Changing a minibinder's side chains against tRNA 2-thiouridine synthesizing protein B

The target was tRNA 2-thiouridine synthesizing protein B from Methylomarinovum.

Target sequence: MGVLHLLSQPPGPVWESLCPRLGDGDRVLLLGDGVYGLRHPLLGRLQDTGAGIAALAPDLVARGVEPPGAEAVRVIDYEEFVDLTVACMRILSW

Starting binder sequence: MSEETRRIFMEVLAMLEEMLEELEEEIEELEEEEEPDEEEKKALEKKKHKKFIIIYMIKKLRKMLEDEDEDDEEIIRKFRKLKMNVIDFLLN

Predicted complex (target, then binder):
């Protein structure tokens, strides 16, 4: 797998800057305030890049964000987060 | 597991345990704030993300040491990649 992008910013300029830098095989993990992106139209732009998108479950719970019903965004725990760090070539924080 | 591989695993475990101890002290200092602002709350959350990643990483490494498969070069490759990625994440 490619790069794991940790996206902790809410939808906005950082999201727009990230999209053109995503390639096939890259993964995005929504965490912190980034989980608010599950309710935002910019999620569609992230999905259109072809990158795999996940969201960190504890951060959803902390913010009262409802988990997505579709399989387009995977909700993961900390153990799965560690598995992603092992699987990816690098980690970048946004 | 070869003696060299075990030494590398133990070296990384020691580093992670030291980082965890330091991080727990930093978290404790931030939690002493009675009225943290939004920036302080986000800093605390980020440190807690790192804390839980370190805890689960230590758990995975200890399990790898228990399995003792000396001939599995894929395990060694995953371990070295994990070491590099986790260090990059924790330092940034």
């Amino acid at each position: 797998m490619g790069v794991l992008h940790l996206l902790s910013q809410p939808p906005g300029p950082v999201w727009e800057s990230l999209c053109p830098r995503l390639g096939d095989g890259d993964r995005v993990l929504l965490l912190g305030d980034g989980v608010y992106g599950l309710r935002h139209p910019l999620l569609g732009r992230l999905q259109d890049t072809g990158a795999g998108i996940a969201a960190l479950a504890p951060d959803l719970v902390a913010r009262g964000v409802e988990p997505p019903g579709a399989e387009a965004v995977r909700v993961i725990d900390y153990e799965e987060f560690v598995d992603l760090t092992v699987a990816c070539m690098r980690i970048l924080s946004w | 597991m070869s003696e060299e591989t075990r030494r590398i695993f133990m070296e990384v475990l020691a580093m992670l345990e030291e980082m965890l101890e330091e991080l727990e002290e930093e978290i404790e200092e931030l939690e002493e704030e009675e009225e943290p602002d939004e920036e302080e709350k986000k800093a605390l959350e980020k440190k807690k993300h790192k804390k839980f990643i370190i805890i689960y990483m230590i758990k995975k490494l200890r399990k790898m040491l228990e399995d003792e498969d000396e001939d599995d070069e894929e395990i060694i490759r995953k371990f070295r990649k994990l070491k590099m990625n986790v260090i990059d994440f924790l330092l940034n």

All structures and outcomes here were computed rather than measured, and real binding may differ from these predictions.

1. With E38R in the binder's second helix, the design scored about level with the start. E38 had no steady contact with the target, and the arginine only grazed target D33. Opposite charges apparently added little with so marginal a contact, and the replacement was not kept.

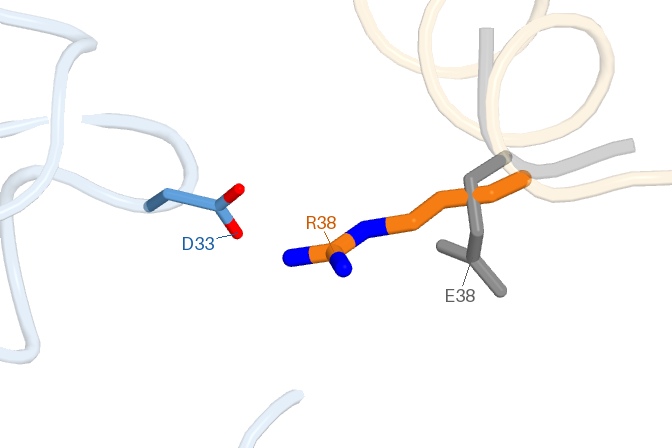
E38R near target D33, with the old side chain in gray, the new one in orange and the target in blue. Here and below, any dashes link polar atoms that lie close in one sampled model; some don't hold up in repeat predictions, and the text doesn't count them.

2. I76A, in the third helix, scored above the start and became the best design so far. Neither side chain made steady contact with the target, so the benefit was probably indirect. Binder K78 now rested against target V86, binder N85 gained a hydrogen bond to target T85, and binder K81 exchanged a hydrogen bond to the target backbone at A87 for one at M89. Binder H49 and I53 lost contact with target L31 and V82, respectively.

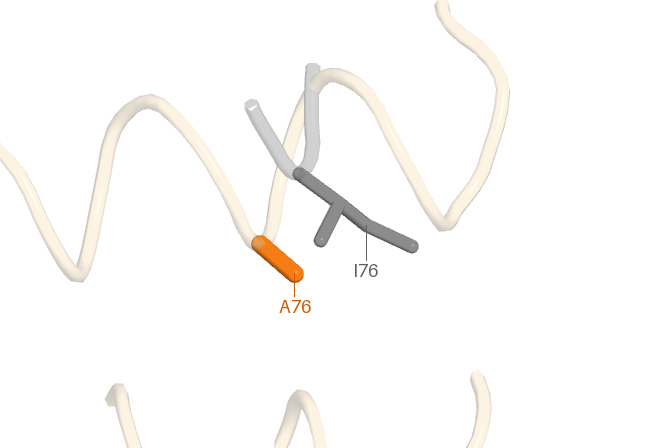
I76A in the binder, with no target residue near enough to be drawn.

3. Replacing binder H49 with valine gave a design that scored far below the best so far. The histidine, in the second helix, had lain against target Y78, and with H49V the binder could not be placed reliably. A short, branched side chain may have been a poor substitute for a ring beside that tyrosine.

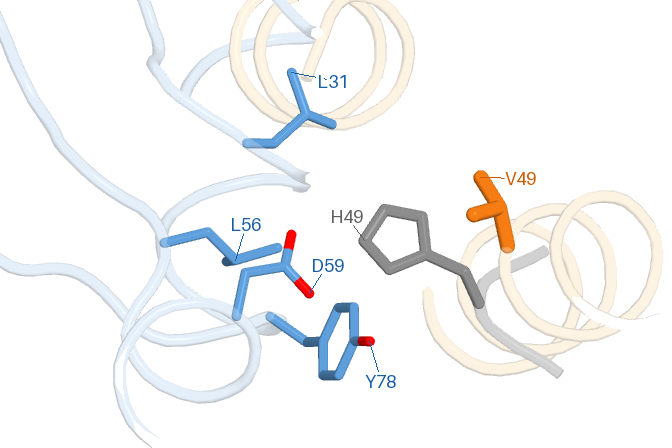
H49V laid onto the earlier design's pose, with target L31, L56, D59 and Y78.

4. The design with K60E in the second helix scored far below the best design so far. K60 had leaned on target V82 and formed a salt bridge with target D83. Glutamate would set one negative charge beside another, which may explain why the prediction found no dependable arrangement for the complex.

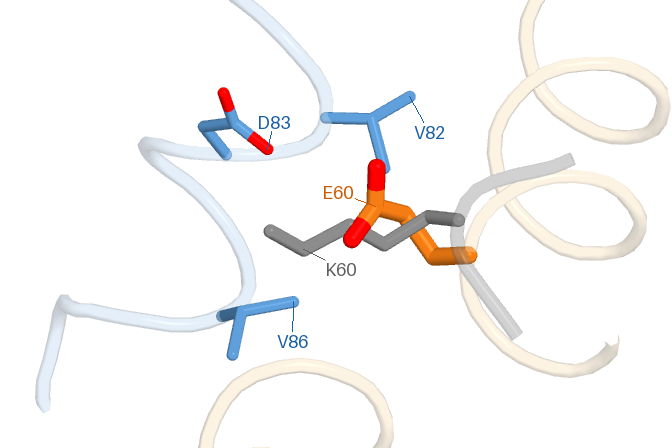
K60E overlaid on the earlier design's pose, beside target V82, D83 and V86.

5. Together, E45R in the second helix and N85A in the third scored far below the best design so far. Binder E45 had formed a salt bridge with target R63, while binder N85 had hydrogen-bonded to target T85. Arginine would bring like charges together, and alanine has no side-chain group for hydrogen bonding. The binder's position became uncertain, and either replacement could have been responsible.

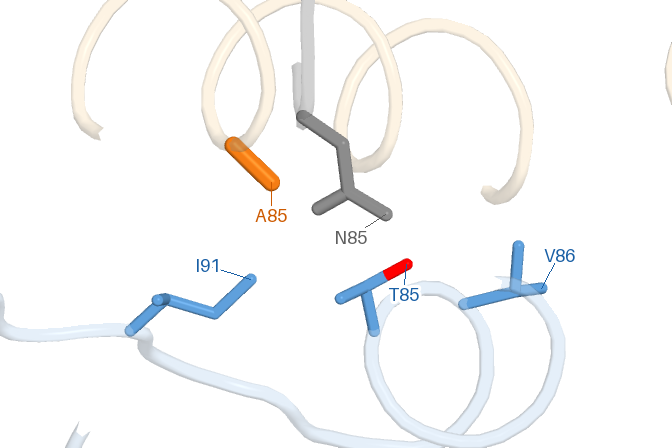
N85A with target T85, V86 and I91.

6. H49M scored far below the best design so far. With methionine in place of the histidine that met target Y78, no convincing complex emerged. Since a long, flexible side chain had failed just as valine had, the position seemed to need histidine's flat shape or polarity more than general hydrophobicity.

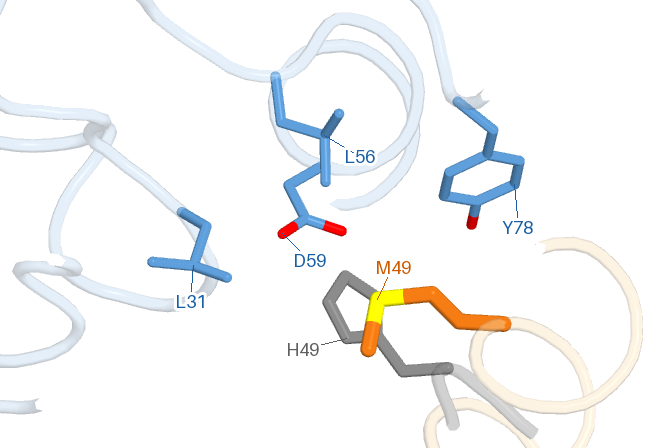
H49M among target L31, L56, D59 and Y78.

7. With F89W in the third helix, the design scored below the best so far. Phenylalanine had touched target L6 and F81, whereas tryptophan touched target L6 and I91. Hydrogen bonds from binder K81 to the backbone of target M89 and from binder N85 to target T85 were lost. The larger ring may have fitted this hydrophobic patch only by disturbing nearby contacts.

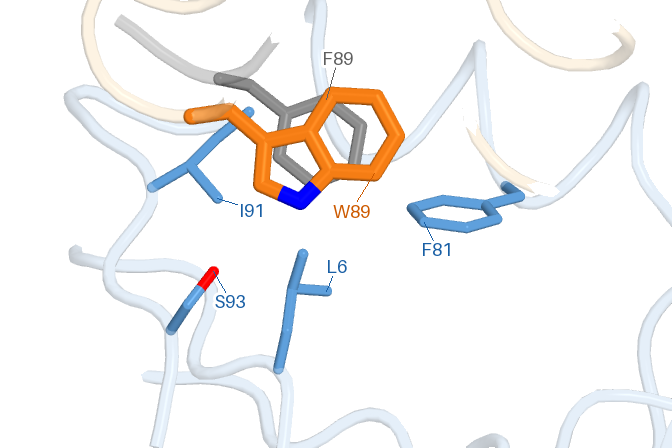
F89W beside target L6, F81, I91 and S93.

8. The second-helix replacements Y56R and M57F jointly scored far below the best design so far. Binder Y56 had lain against target Y78 and E79, and binder M57 against target V82. The new design had no trustworthy placement, even though arginine could in principle pair with target E79. The effects of the added charge and the bulkier ring could not be separated.

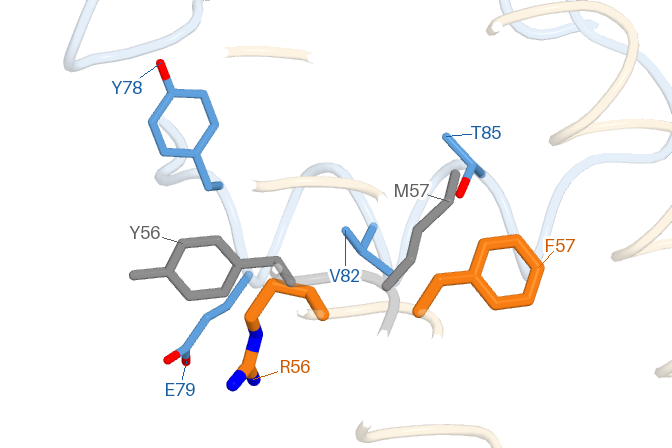
Y56R and M57F with target Y78, E79, V82 and T85.

9. L82T, in the third helix, scored far below the best design so far. Leucine had packed against target V86, which threonine scarcely reached. The neighbouring binder K81 also lost its contact with target V86 and its hydrogen bond to the backbone of target M89. A shorter, more polar side chain probably supported this part of the interface less well.

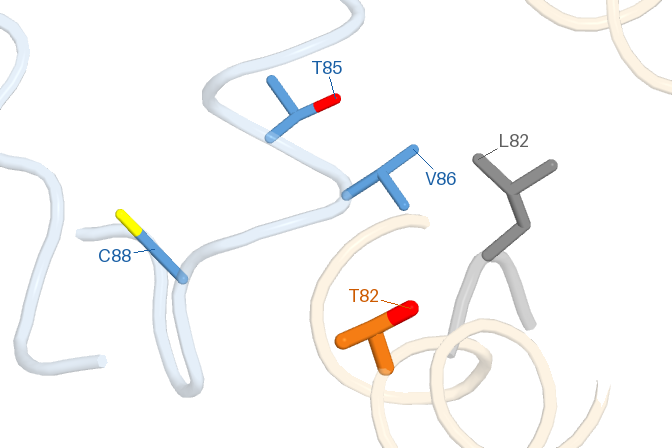
L82T near target T85, V86 and C88, with the old binder laid onto the new pose.

10. A design carrying F52L in the second helix scored below the best so far. Both side chains rested on target Y78, so the contacts alone did not explain the drop. An aromatic ring may simply have matched the tyrosine's surface better.

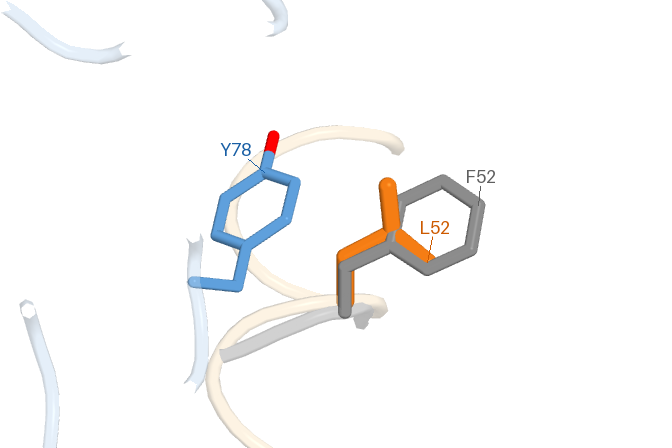
F52L next to target Y78.

11. K81P, in the third helix, gave a design that scored far below the best so far. Lysine had touched target V86 and hydrogen-bonded to the target backbone at C88 and M89. Proline cannot donate those bonds and tends to distort a helix, and either effect could explain why the binder no longer had a well-defined place on the target.

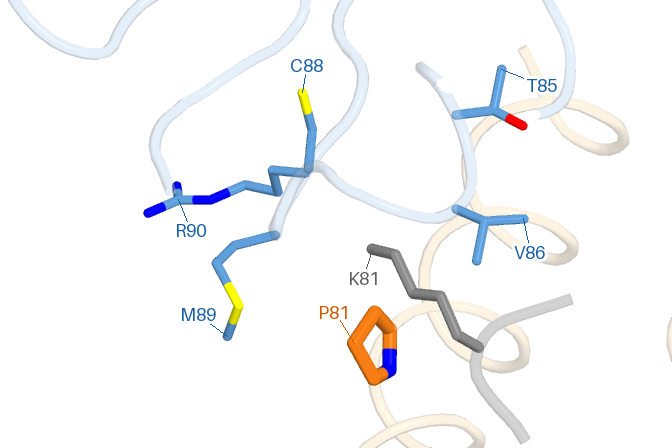
K81P with target T85, V86, C88, M89 and R90.

12. F89L scored far above the best design so far and was carried forward with I76A. Phenylalanine's contacts with target L6 and F81 gave way to leucine's contact with target I91, and one hydrogen bond from binder K81 moved along the target backbone from M89 to T85. Taken with the tryptophan result, this suggested that a smaller hydrophobic side chain let the third helix settle more comfortably.

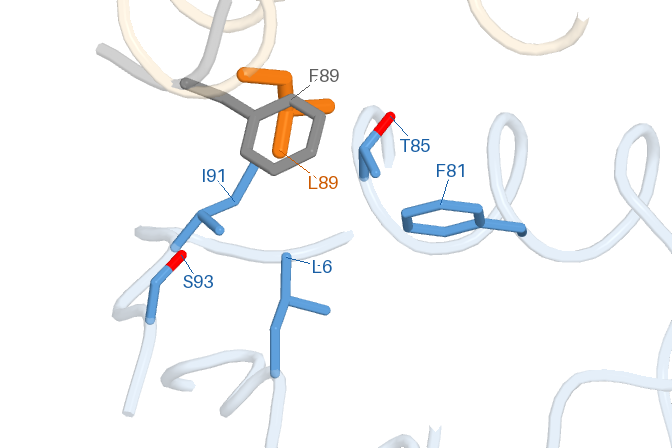
F89L among target L6, F81, T85, I91 and S93.

13. Combining A14V in the first helix with Y56A in the second gave a design that scored above the best so far, and both were kept. Position 14 made no steady target contact before or after. Alanine at 56 still met target Y78, E79 and V82, so tyrosine's bulk appeared dispensable. Binder L89 gained contact with target F81, while binder H49 lost its packing and hydrogen bond with target D59. Neither replacement could be credited alone.

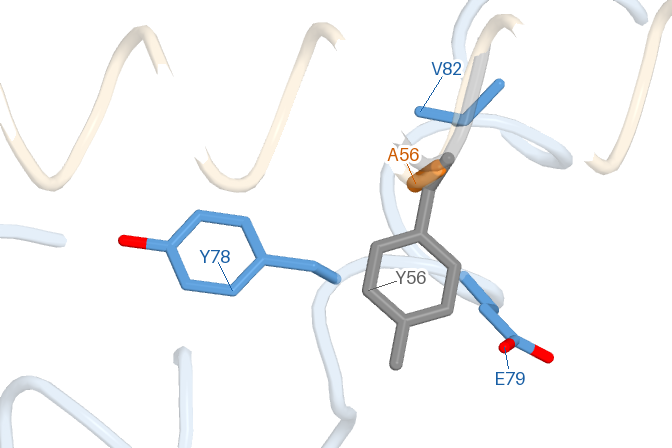
Y56A beside target Y78, E79 and V82.

14. With K81D, the design scored far below the best so far. Lysine had hydrogen-bonded to the target backbone at T85 and C88 and lain along target V86. Aspartate only brushed that valine, and binder K60 lost contact with it. A short acidic side chain was presumably unable to replace a long donor reaching toward backbone carbonyls.

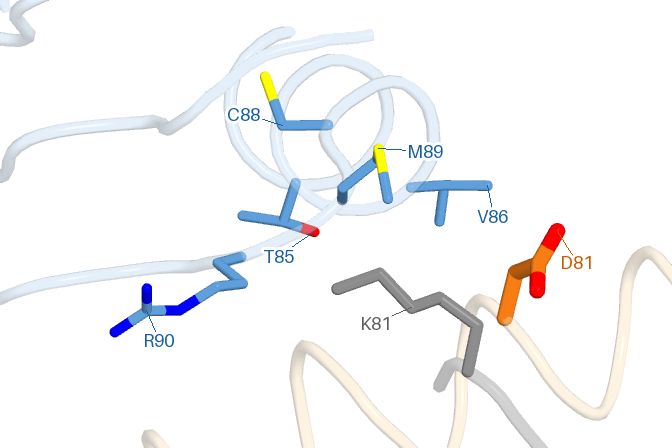
K81D near target T85, V86, C88, M89 and R90.

15. K60R paired with L89K scored far below the best design so far. Arginine kept the salt bridge to target D83 and the contact with target V86, but lost target V82. Lysine at 89 exchanged leucine's packing against target F81 and I91 for a hydrogen bond to the latter's backbone. Putting a charge at this hydrophobic patch was a plausible cost, though neither replacement was tested alone.

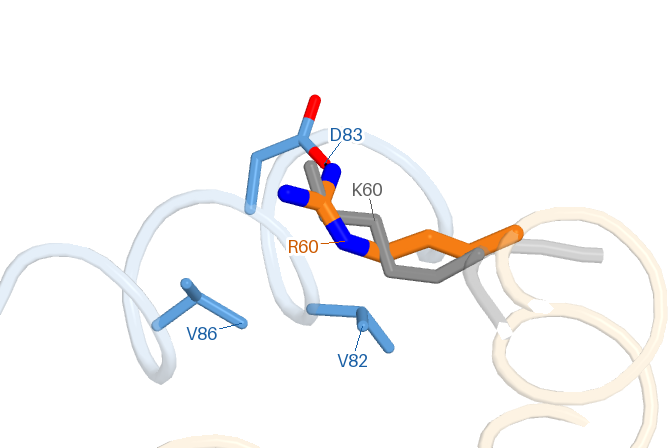
K60R with target V82, D83 and V86.

16. The K81M design scored far below the best so far. Methionine preserved the packing against target V86 but could not make lysine's hydrogen bonds to the target backbone at T85 and C88. Because the two side chains are similar in length, this pointed to lysine's charged, hydrogen-donating tip as the important feature.

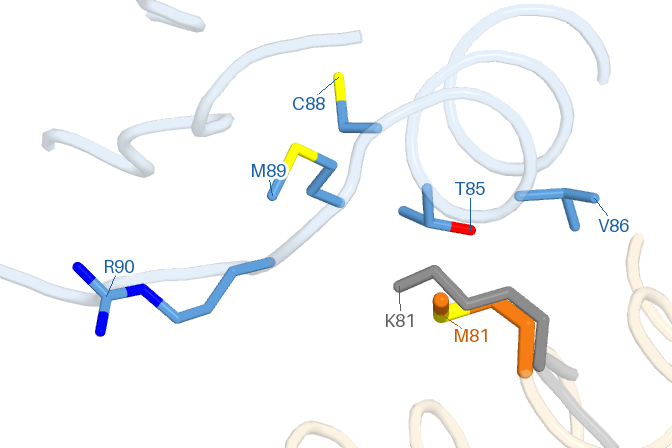
K81M beside target T85, V86, C88, M89 and R90.

17. I53N, in the second helix, scored far below the best design so far. Isoleucine had contacted target Y78 and F81, and asparagine retained only the latter. The binder shifted, and despite new contacts elsewhere, its H49 lost a hydrogen bond to target Y78 and its A56 left target Y78 and E79. A polar amide probably suited this aromatic surface poorly.

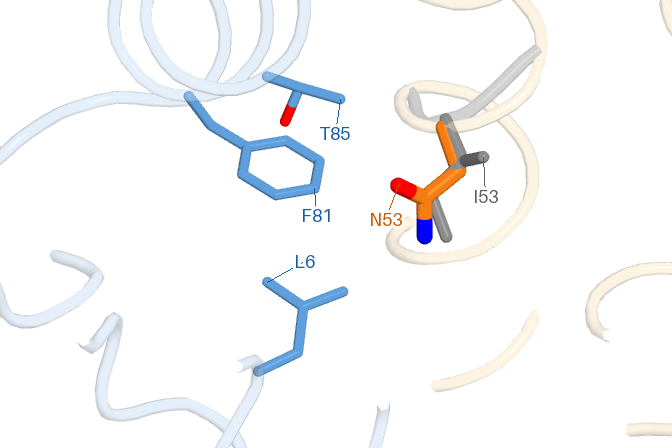
I53N near target L6, F81 and T85, with the old binder overlaid on the new pose.

18. With K59R in the second helix and L82Y in the third, the design scored below the best so far. Arginine retained lysine's salt bridge to target E79 but not its packing there. Leucine at 82 had by now only skimmed target V86, whereas tyrosine pressed against target V82 and V86. However, binder K78 and K81 stopped packing against target V86, and binder N85 lost a hydrogen bond to target T85. The ring may have crowded its neighbours, although K59R could also have contributed.

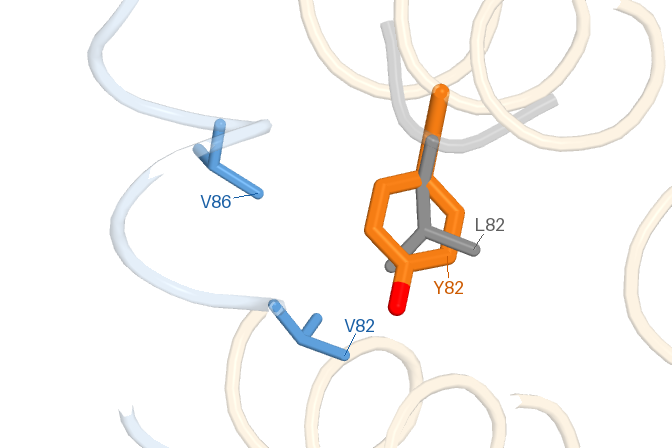
L82Y next to target V82 and V86.

19. The third-helix replacements K81I and D88F together scored far below the best design so far. Phenylalanine packed against target I91 and L92, where aspartate had hardly reached the former. Isoleucine, however, lost lysine's hydrogen bonds to the target backbone at T85 and C88. That loss fitted the other results at binder position 81, but the separate effect of D88F remained unknown.

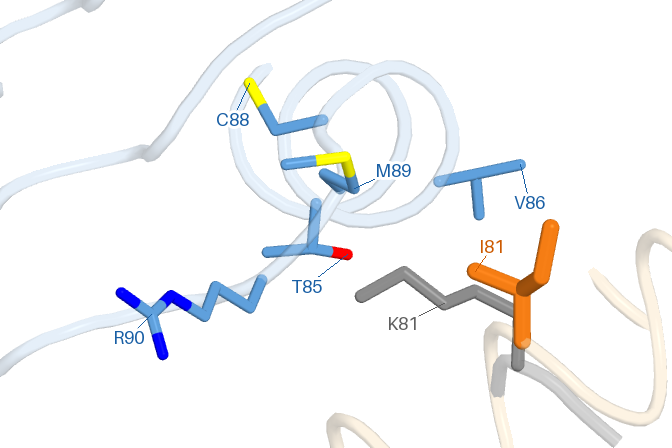
K81I with target T85, V86, C88, M89 and R90.

The best design overall was design 13, which carried A14V, Y56A, I76A and F89L. It scored far above the start, and its interface was predicted with confidence.

Final binder sequence: MSEETRRIFMEVLVMLEEMLEELEEEIEELEEEEEPDEEEKKALEKKKHKKFIIIAMIKKLRKMLEDEDEDDEEIARKFRKLKMNVIDLLLN

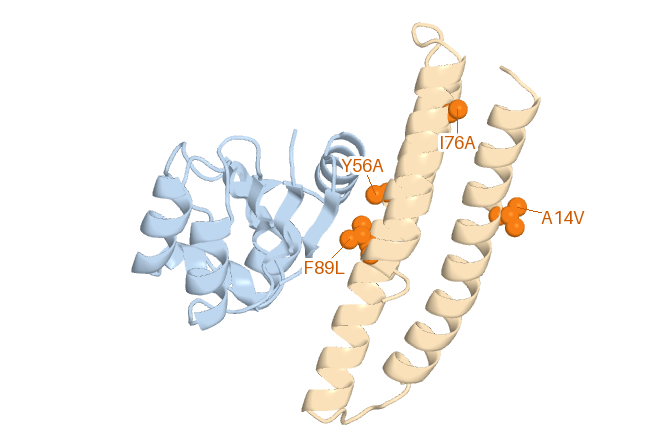
The whole final complex, with the target in pale blue, the binder in pale orange and the side chains changed from the start as orange spheres.

On the binder's second helix, the predictions favored rings at H49 and F52 against target Y78, and a hydrophobic I53 against target Y78 and F81. Alanine sufficed at binder position 56, with M57 beside it covering target V82. Complementary charges flanked these contacts: binder E45, K59 and K60 paired with target R63, E79 and D83, respectively.

On the third helix, the predictions favored lysine at 81 to reach the target backbone and leucine at 89 against target F81 and I91. The favored design also kept leucine at 82, with binder K78 against target V86 and binder N85 hydrogen-bonded to target T85, while alanine at 76 helped without a steady contact of its own. The changes predicted to be worth avoiding were reversing the charge at binder position 60, removing the rings at 49 or 52, putting small polar side chains at 53 or 82, using a large ring at 89, and giving up lysine's hydrogen bonds at 81.